The target was prefoldin subunit alpha from Candidatus Pacearchaeota, or possibly one domain of it: MKEKNEIDAEKIFQLKLFEKRINELQQQIQVIEEKINEIEYLKNGLDEIENSNDKEILSQIGPGIFVKTKLIENKKVFVDIGSKNICEKSIEEAKEFLTRQIKKIRDVREELVEEIEKIIKNLQEGKF

The starting design was a 64-residue minibinder: DDDDDKELIKAMLEIILLLAKIVLIKINGASSDNAEEAEAELERLGKELKEKRGKLREMLKKKQ

Backbone model:
Amino acid sequence: MKEKNEIDAEKIFQLKLFEKRINELQQQIQVIEEKINEIEYLKNGLDEIENSNDKEILSQIGPGIFVKTKLIENKKVFVDIGSKNICEKSIEEAKEFLTRQIKKIRDVREELVEEIEKIIKNLQEGKF
Amino acid sequence: DDDDDKELIKAMLEIILLLAKIVLIKINGASSDNAEEAEAELERLGKELKEKRGKLREMLKKKQ
């Protein structure tokens, strides 16, 4: 009687923890996918810069506020490679750097997907 | 009494497995050739999830 009721309560609590974890993993994966999309968009922007010659562009200085600027250099960019270490890179080198960042982020995404799959396996093999 | 707890656990397990399936389809469907089929499956599973969550909510009201 007492032992059985405690087991059922523990199972219910454990199931709630799994549901919470799946929701957290989904949210983390969604953030990761948004970051990947932002980096892909940035790579496309690098191509547009490389194809520009003395073009006037709109540069964003805050949410919804832009200023007109003139592109001085279209063959090289300055990239923060970590901890405010700014490195000059060609457009192609910058795209390669961004591609490596996407790969690292995708590897993290796969770890999160594997955790979801592990949760499913545990639930199917559990005594419920 | 004991049957109610067993039914609650079963309902929760079904919801969690369905949620996990939906999440995996969303993740794979974003890069899949069959995006239209994935979207149709997600709509079907979403309705099923909503129904199962409604049933769980009613079970929890009875156990107050």
């Amino acid at each position: 009687m007492k032992e059985k009721n405690e087991i059922d309560a523990e199972k219910i609590f454990q199931l709630k923890l799994f549901e919470k974890r799946i929701n957290e993993l989904q949210q983390q994966i969604q953030v990761i996918e948004e970051k990947i999309n932002e980096i892909e968009y940035l790579k496309n922007g690098l191509d547009e810069i490389e194809n520009s010659n003395d073009k006037e562009i709109l540069s964003q200085i805050g949410p919804g506020i832009f200023v007109k600027t003139k592109l001085i250099e279209n063959k090289k960019v300055f990239v923060d490679i970590g901890s405010k270490n700014i490195c000059e890179k060609s457009i192609e080198e910058a795209k390669e750097f961004l591609t490596r960042q996407i790969k690292k982020i995708r590897d993290v995404r796969e770890e999160l997907v594997e955790e979801i799959e592990k949760i499913i396996k545990n639930l199917q093999e559990g005594k419920f | 009494d004991d049957d109610d707890d067993k039914e609650l656990i079963k309902a929760m397990l079904e919801i969690i497995l369905l949620l996990a399936k939906i999440v995996l389809i969303k993740i794979n469907g974003a890069s899949s050739d069959n995006a239209e089929e994935a979207e149709a499956e997600l709509e079907r599973l979403g309705k099923e999830l909503k129904e199962k969550r409604g049933k769980l909510r009613e079970m929890l009201k009875k156990k107050q």

The site was largely helical. Target residues I12, L15, F18, I22, I29, V113, I116, I120 and L123, with F128 in a loop, formed a hydrophobic strip bordered by polar side chains such as D8, E19, Q26 and R109. The binder laid its first helix along this strip. All structures and outcomes described here were computed, and none was tested experimentally.

With L19→F and I27→K introduced, the predicted affinity for the target fell. The phenylalanine kept the contact with target I22 and reached N23 and Q26. The lysine formed a salt bridge with target E110, but gave up the isoleucine's packing on I29 and R109 and its backbone hydrogen bond to R109. The salt bridge may have been poor compensation, although either mutation could have been responsible.

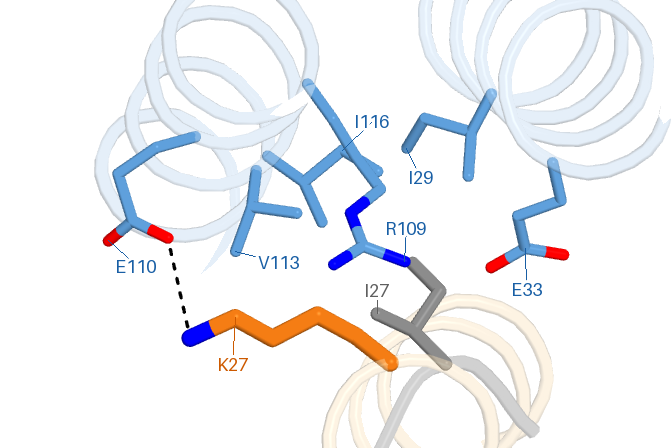
I27→K near target I29, R109, E110 and V113, with the old side chain gray, the new one orange and target residues blue. These views use one predicted model apiece and draw its polar contacts as dashes; the text counts only contacts that most of the models share.

The M12→D, L24→T mutant greatly reduced predicted binding and could not be placed reliably on the target. Binder M12 had lain against target I12, L15 and K16, and binder L24 against I116, E117 and I120. Shorter, more polar side chains probably left both patches poorly covered.

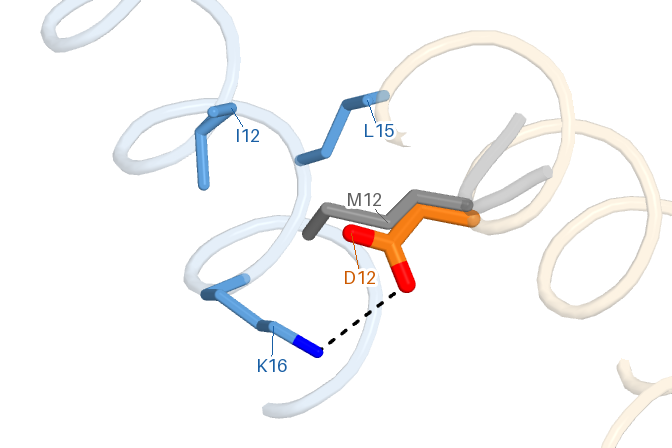
M12→D with target I12, L15 and K16.

When L17→I and A20→G were made, the binder was predicted to bind better, and this mutant became the running best. Residue 17 kept its contact with target L123 and exchanged I120 for Q124. Binder A20 had rested on target I120, whereas the glycine only grazed I22, I116 and I120. Removing the methyl group may have let the helix settle closer, but the two mutations were not tested separately.

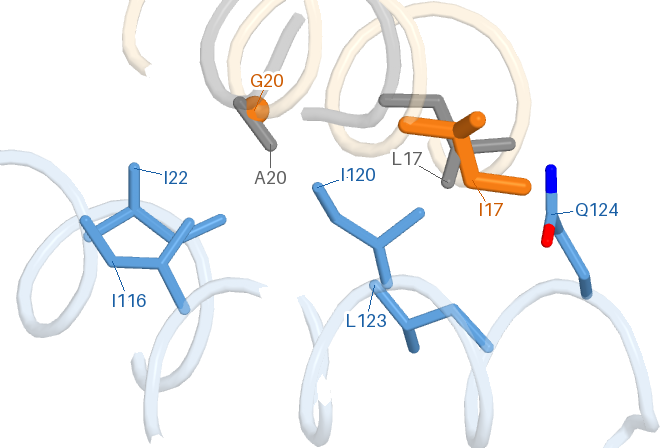
L17→I and A20→G with target I22, I116, I120, L123 and Q124.

Swapped into the running best, I9→W and I17→N severely impaired modelled binding, leaving no dependable pose. Binder I9 had packed against target D8, K11 and I12, where an indole may have been too bulky. Asparagine, meanwhile, offered a polar amide to target L123 in place of a hydrocarbon.

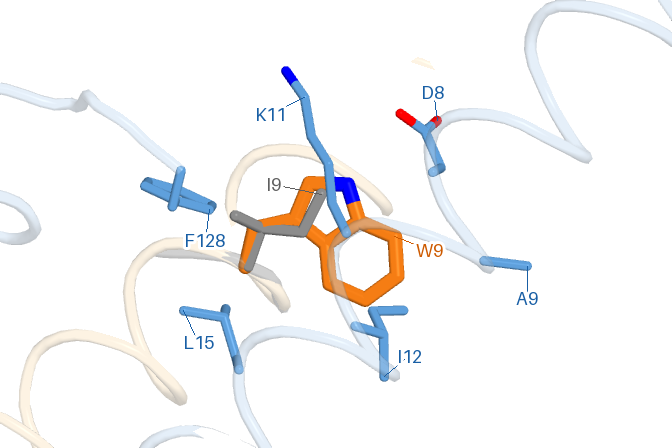
I9→W, laid onto the earlier design's pose, with target D8, K11, I12, L15 and F128.

With D2→N and I16→L, computed affinity dropped. The asparagine still touched target K4 but lost the salt bridge to it, while also escaping the like charge of target D8. The leucine retained target L15, E19 and L123 and added F18 and I22. Its wider reach did not secure a gain, perhaps because the salt bridge or the shape of isoleucine mattered more.

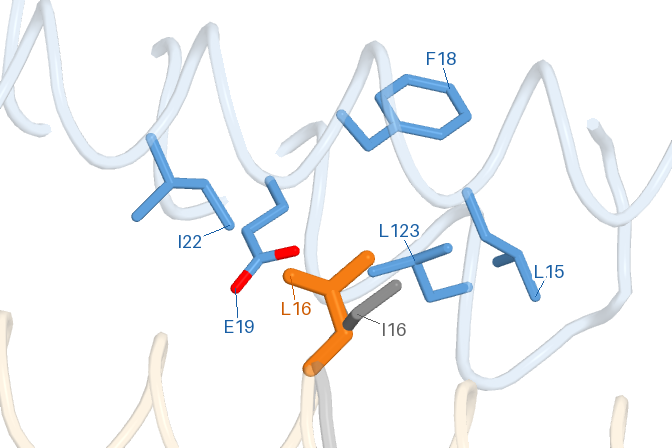
I16→L with target L15, F18, E19, I22 and L123.

The effect of L13→F with G20→H was a large reduction in predicted binding, and the pose became uncertain. Binder L13 had contacted target L123 and F128, while G20 sat close to target I22, I116 and I120. A ring at either position could plausibly have held the helix away from the strip.

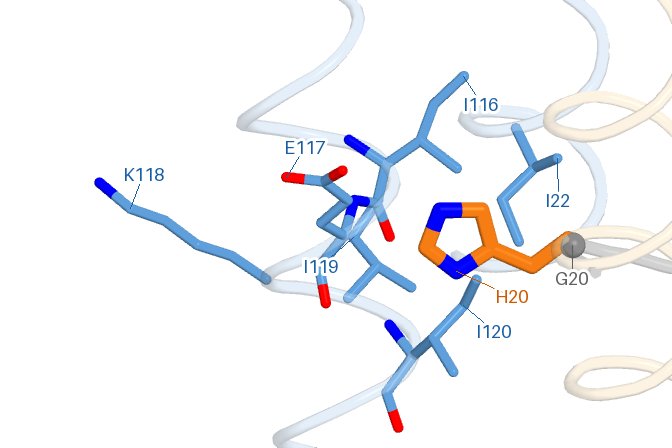
G20→H, laid onto the earlier design's pose, with target I22, I116, E117, I119 and I120.

Given D5→R and M12→Y, the binder was expected to bind about equally well, so the running best was retained. The arginine removed a like-charge pairing with target D8 and hydrogen-bonded to target N5, without evident benefit. The tyrosine covered target I12, L15 and K16 as methionine had, suggesting that an aromatic ring could supply the nonpolar surface needed there.

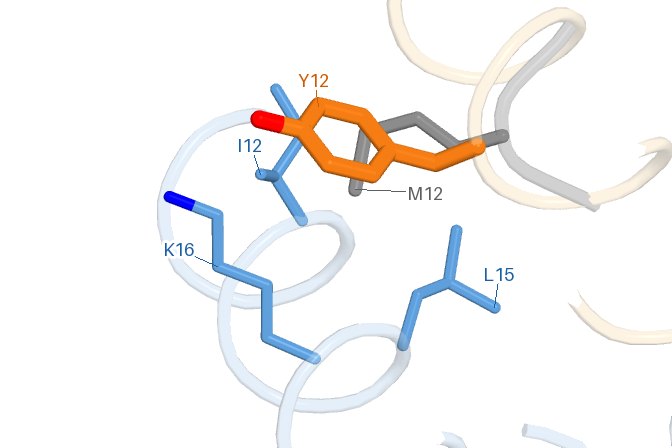
M12→Y with target I12, L15 and K16.

Placed in the running best, M12→Q and G20→V sharply weakened predicted binding, and no convincing complex emerged. Glutamine was close to methionine in length but presented an amide to target I12 and L15. Valine added a branched side chain where the glycine had approached target I116 and I120. Poor burial, crowding or both could have explained the loss.

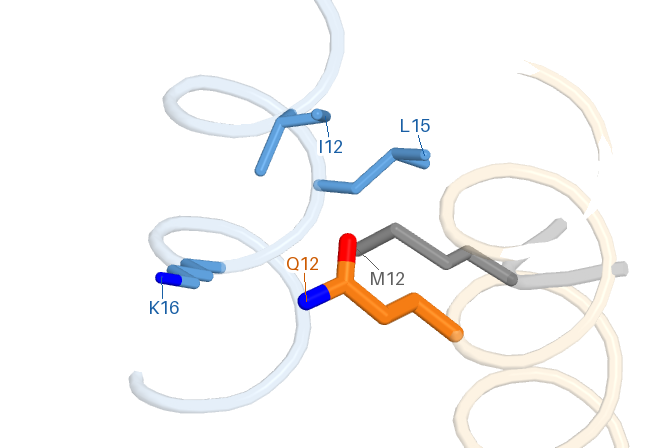
M12→Q with target I12, L15 and K16.

With D5→V and L19→K introduced, predicted affinity held roughly steady, and neither was kept. The valine touched target D8 without repelling it. The lysine traded packing on target I22 for a hydrogen bond to N23, and binder R53 lost its salt bridge with target E19. These positions seemed tolerant, unless gains and losses cancelled.

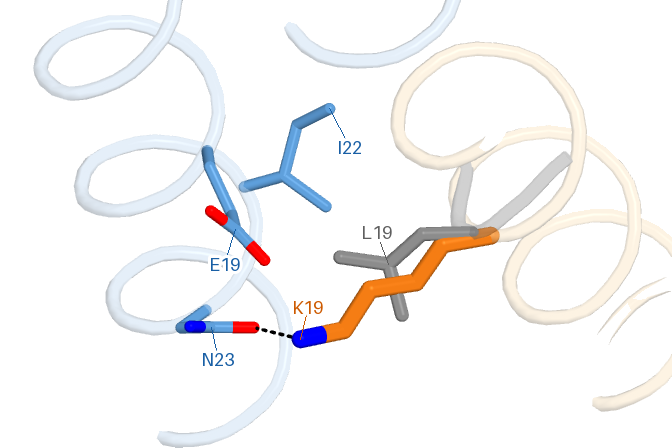
L19→K with target E19, I22 and N23.

The D1→Q, L13→F mutant reduced computed binding drastically. Binder residue 1 made no lasting contact in either form, and the phenylalanine met target L123 and F128 just as leucine had, so the contacts did not explain the result. Since F13 had also appeared in an earlier poor mutant, the ring was the likelier cause.

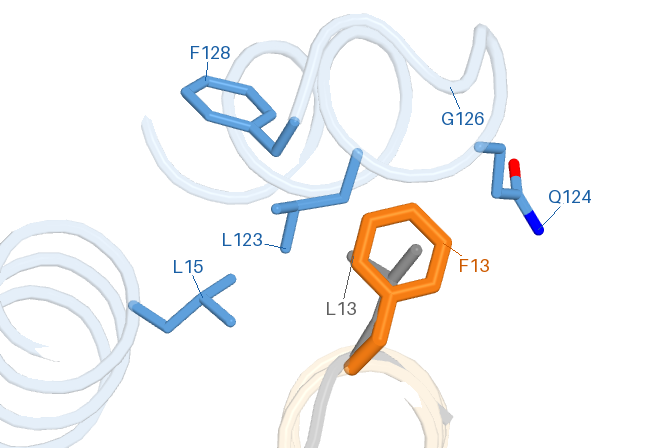
L13→F with target L15, L123 and F128.

When L8→W and I9→V were made, the binder was predicted to bind far worse, with no trustworthy pose. Binder L8 and I9 had both packed on target I12, and I9 also on D8 and K11. Enlarging one while shortening its neighbour may have spoiled their joint fit.

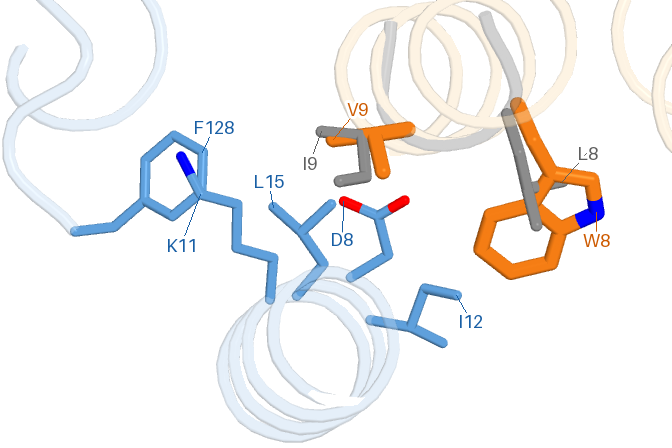
L8→W and I9→V with target D8, K11, I12 and L15.

Introduced into the running best, L13→A and V23→I boosted predicted binding, and both were carried forward. The alanine only brushed target L15 and L123, while the isoleucine kept target Q26 and reached I116. Elsewhere, binder I9 gained target L15, I16 gained F18, and L24 gained V113 but lost I120. Binder M12 lost target K16, and I27 its backbone hydrogen bond to R109. Such scattered changes suggested that the helix had reseated, though neither mutation could be credited alone.

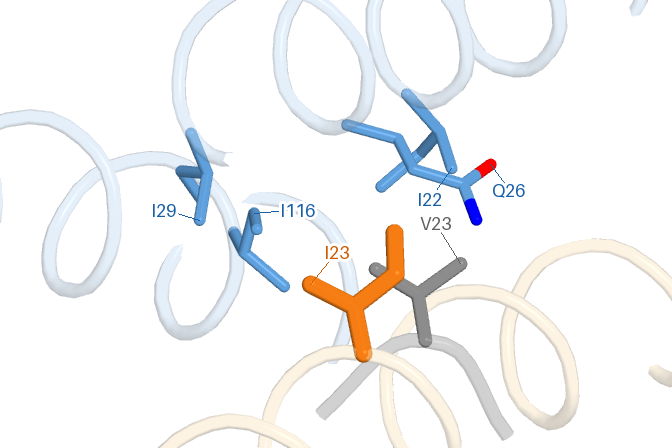
V23→I with target I22, Q26, I29 and I116.

With A13→I and S31→D, modelled affinity stayed about the same, and the running best stood. The isoleucine packed on target L15, L123 and F128, although binder I9 lost F128, and the aspartate in the binder's loop lightly touched target R109. Position 13 evidently had room for an aliphatic side chain but gained little from it.

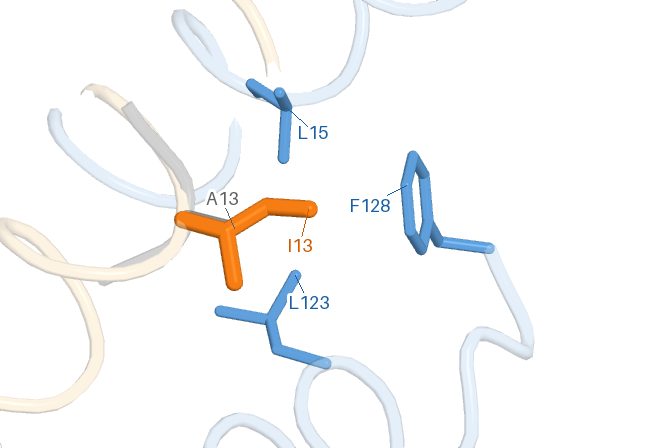
A13→I with target L15, L123 and F128.

What I16→V and K21→R did to predicted binding was reduce it. The valine kept target F18, E19 and L123 but no longer reached L15, whereas the arginine skimmed target I120 and Q124 much as lysine had. Binder I9, I23 and L24 also lost hydrophobic contacts, which a restored salt bridge from R53 to target E19 did not offset. The shorter residue 16 was the more plausible cause.

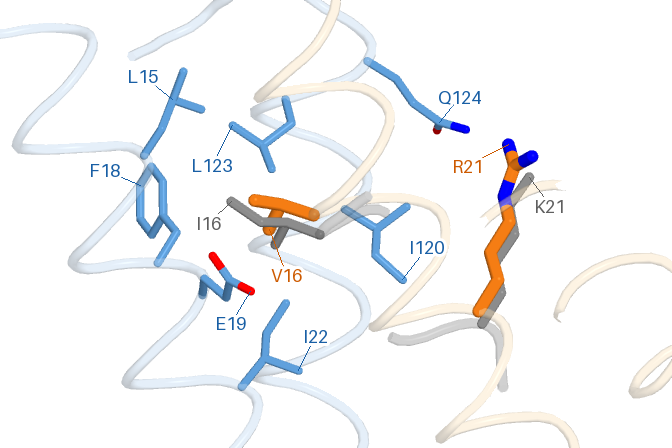
I16→V and K21→R with target L15, F18, E19, I120, L123 and Q124.

Carrying S31→D and G46→R, the binder was expected to bind about as well as before, and neither mutation was adopted. The aspartate now formed a salt bridge with target R109, while residue 46, on the binder's second helix, made no stable contact in either form. An ion pair at the rim probably gained little over contact with water.

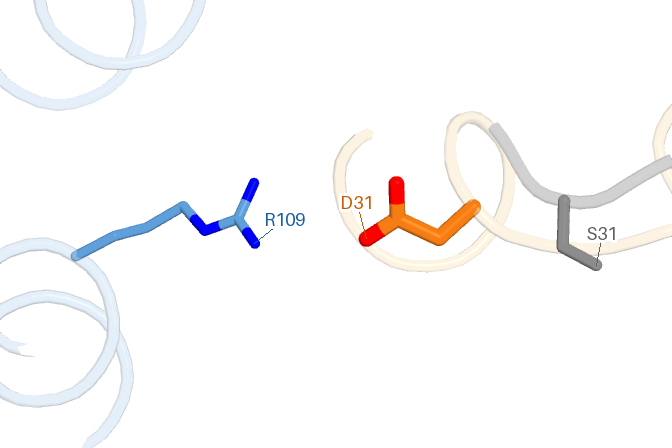
S31→D with target R109.

Swapped into the running best, L24→Y and K26→H badly impaired computed binding. Binder L24 had packed on target V113 and I116, but the tyrosine made only glancing contact with V113 and E117, and binder I16 lost target F18. The histidine, replacing a lysine that had grazed target Q26, hydrogen-bonded to E33. That bond probably could not replace the lost packing.

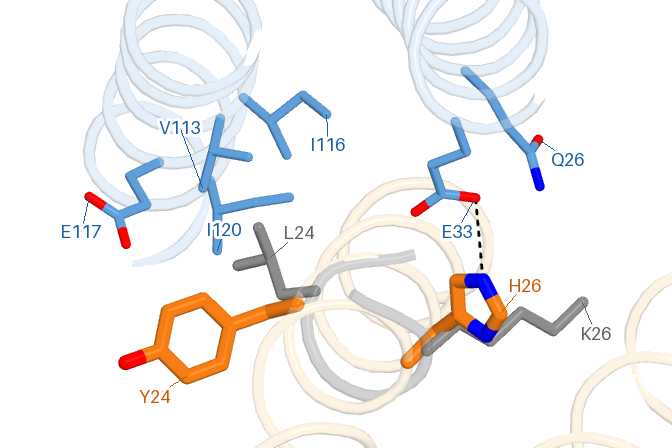
L24→Y and K26→H with target Q26, E33, V113, I116 and E117.

With G20→V and L24→W introduced, predicted affinity fell steeply and no reliable pose was found. Both mutations added bulk, one facing target I22, I116 and I120 and the other V113 and I116. Crowding was a reasonable inference, consistent with the earlier enlargements at these positions.

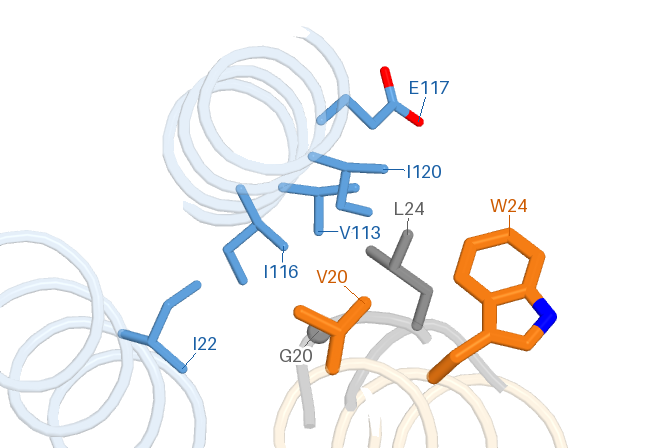
G20→V and L24→W with target I22, V113, I116 and I120.

The best design overall combined L13→A, L17→I, A20→G and V23→I. It had a confidently modelled interface and was predicted to bind far better than the starting design: DDDDDKELIKAMAEIIILLGKIILIKINGASSDNAEEAEAELERLGKELKEKRGKLREMLKKKQ

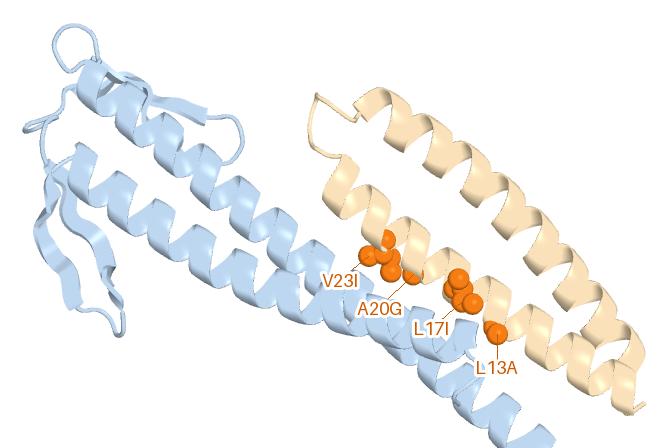
The whole final complex, with the target pale blue, the binder pale orange and side chains that differ from the start as orange spheres.

For this target, the predictions favored a closely fitted, mostly aliphatic helical face. Binder I9 and M12 covered the region around target I12 and L15, I16 and I17 met L123, I23 and L24 met I116, and I27 reached I29. Isoleucine was preferred at binder positions 9, 16, 17, 23 and 27 and leucine at 24, while position 12 accepted methionine or tyrosine. The favored residue at 20 was glycine, and at 13 alanine or isoleucine. Because mutations came in pairs, these preferences remained inferences.

The predictions argued against rings at binder positions 9, 13 and 24, valine or histidine at 20, and small or flexible polar residues at 12, 17, 24 and 27. New salt bridges and hydrogen bonds at the rim brought no predicted gain, although the existing pair between binder D2 and target K4 may have been worth keeping. What the target appeared to want most was side chains of the right size and shape along its hydrophobic strip.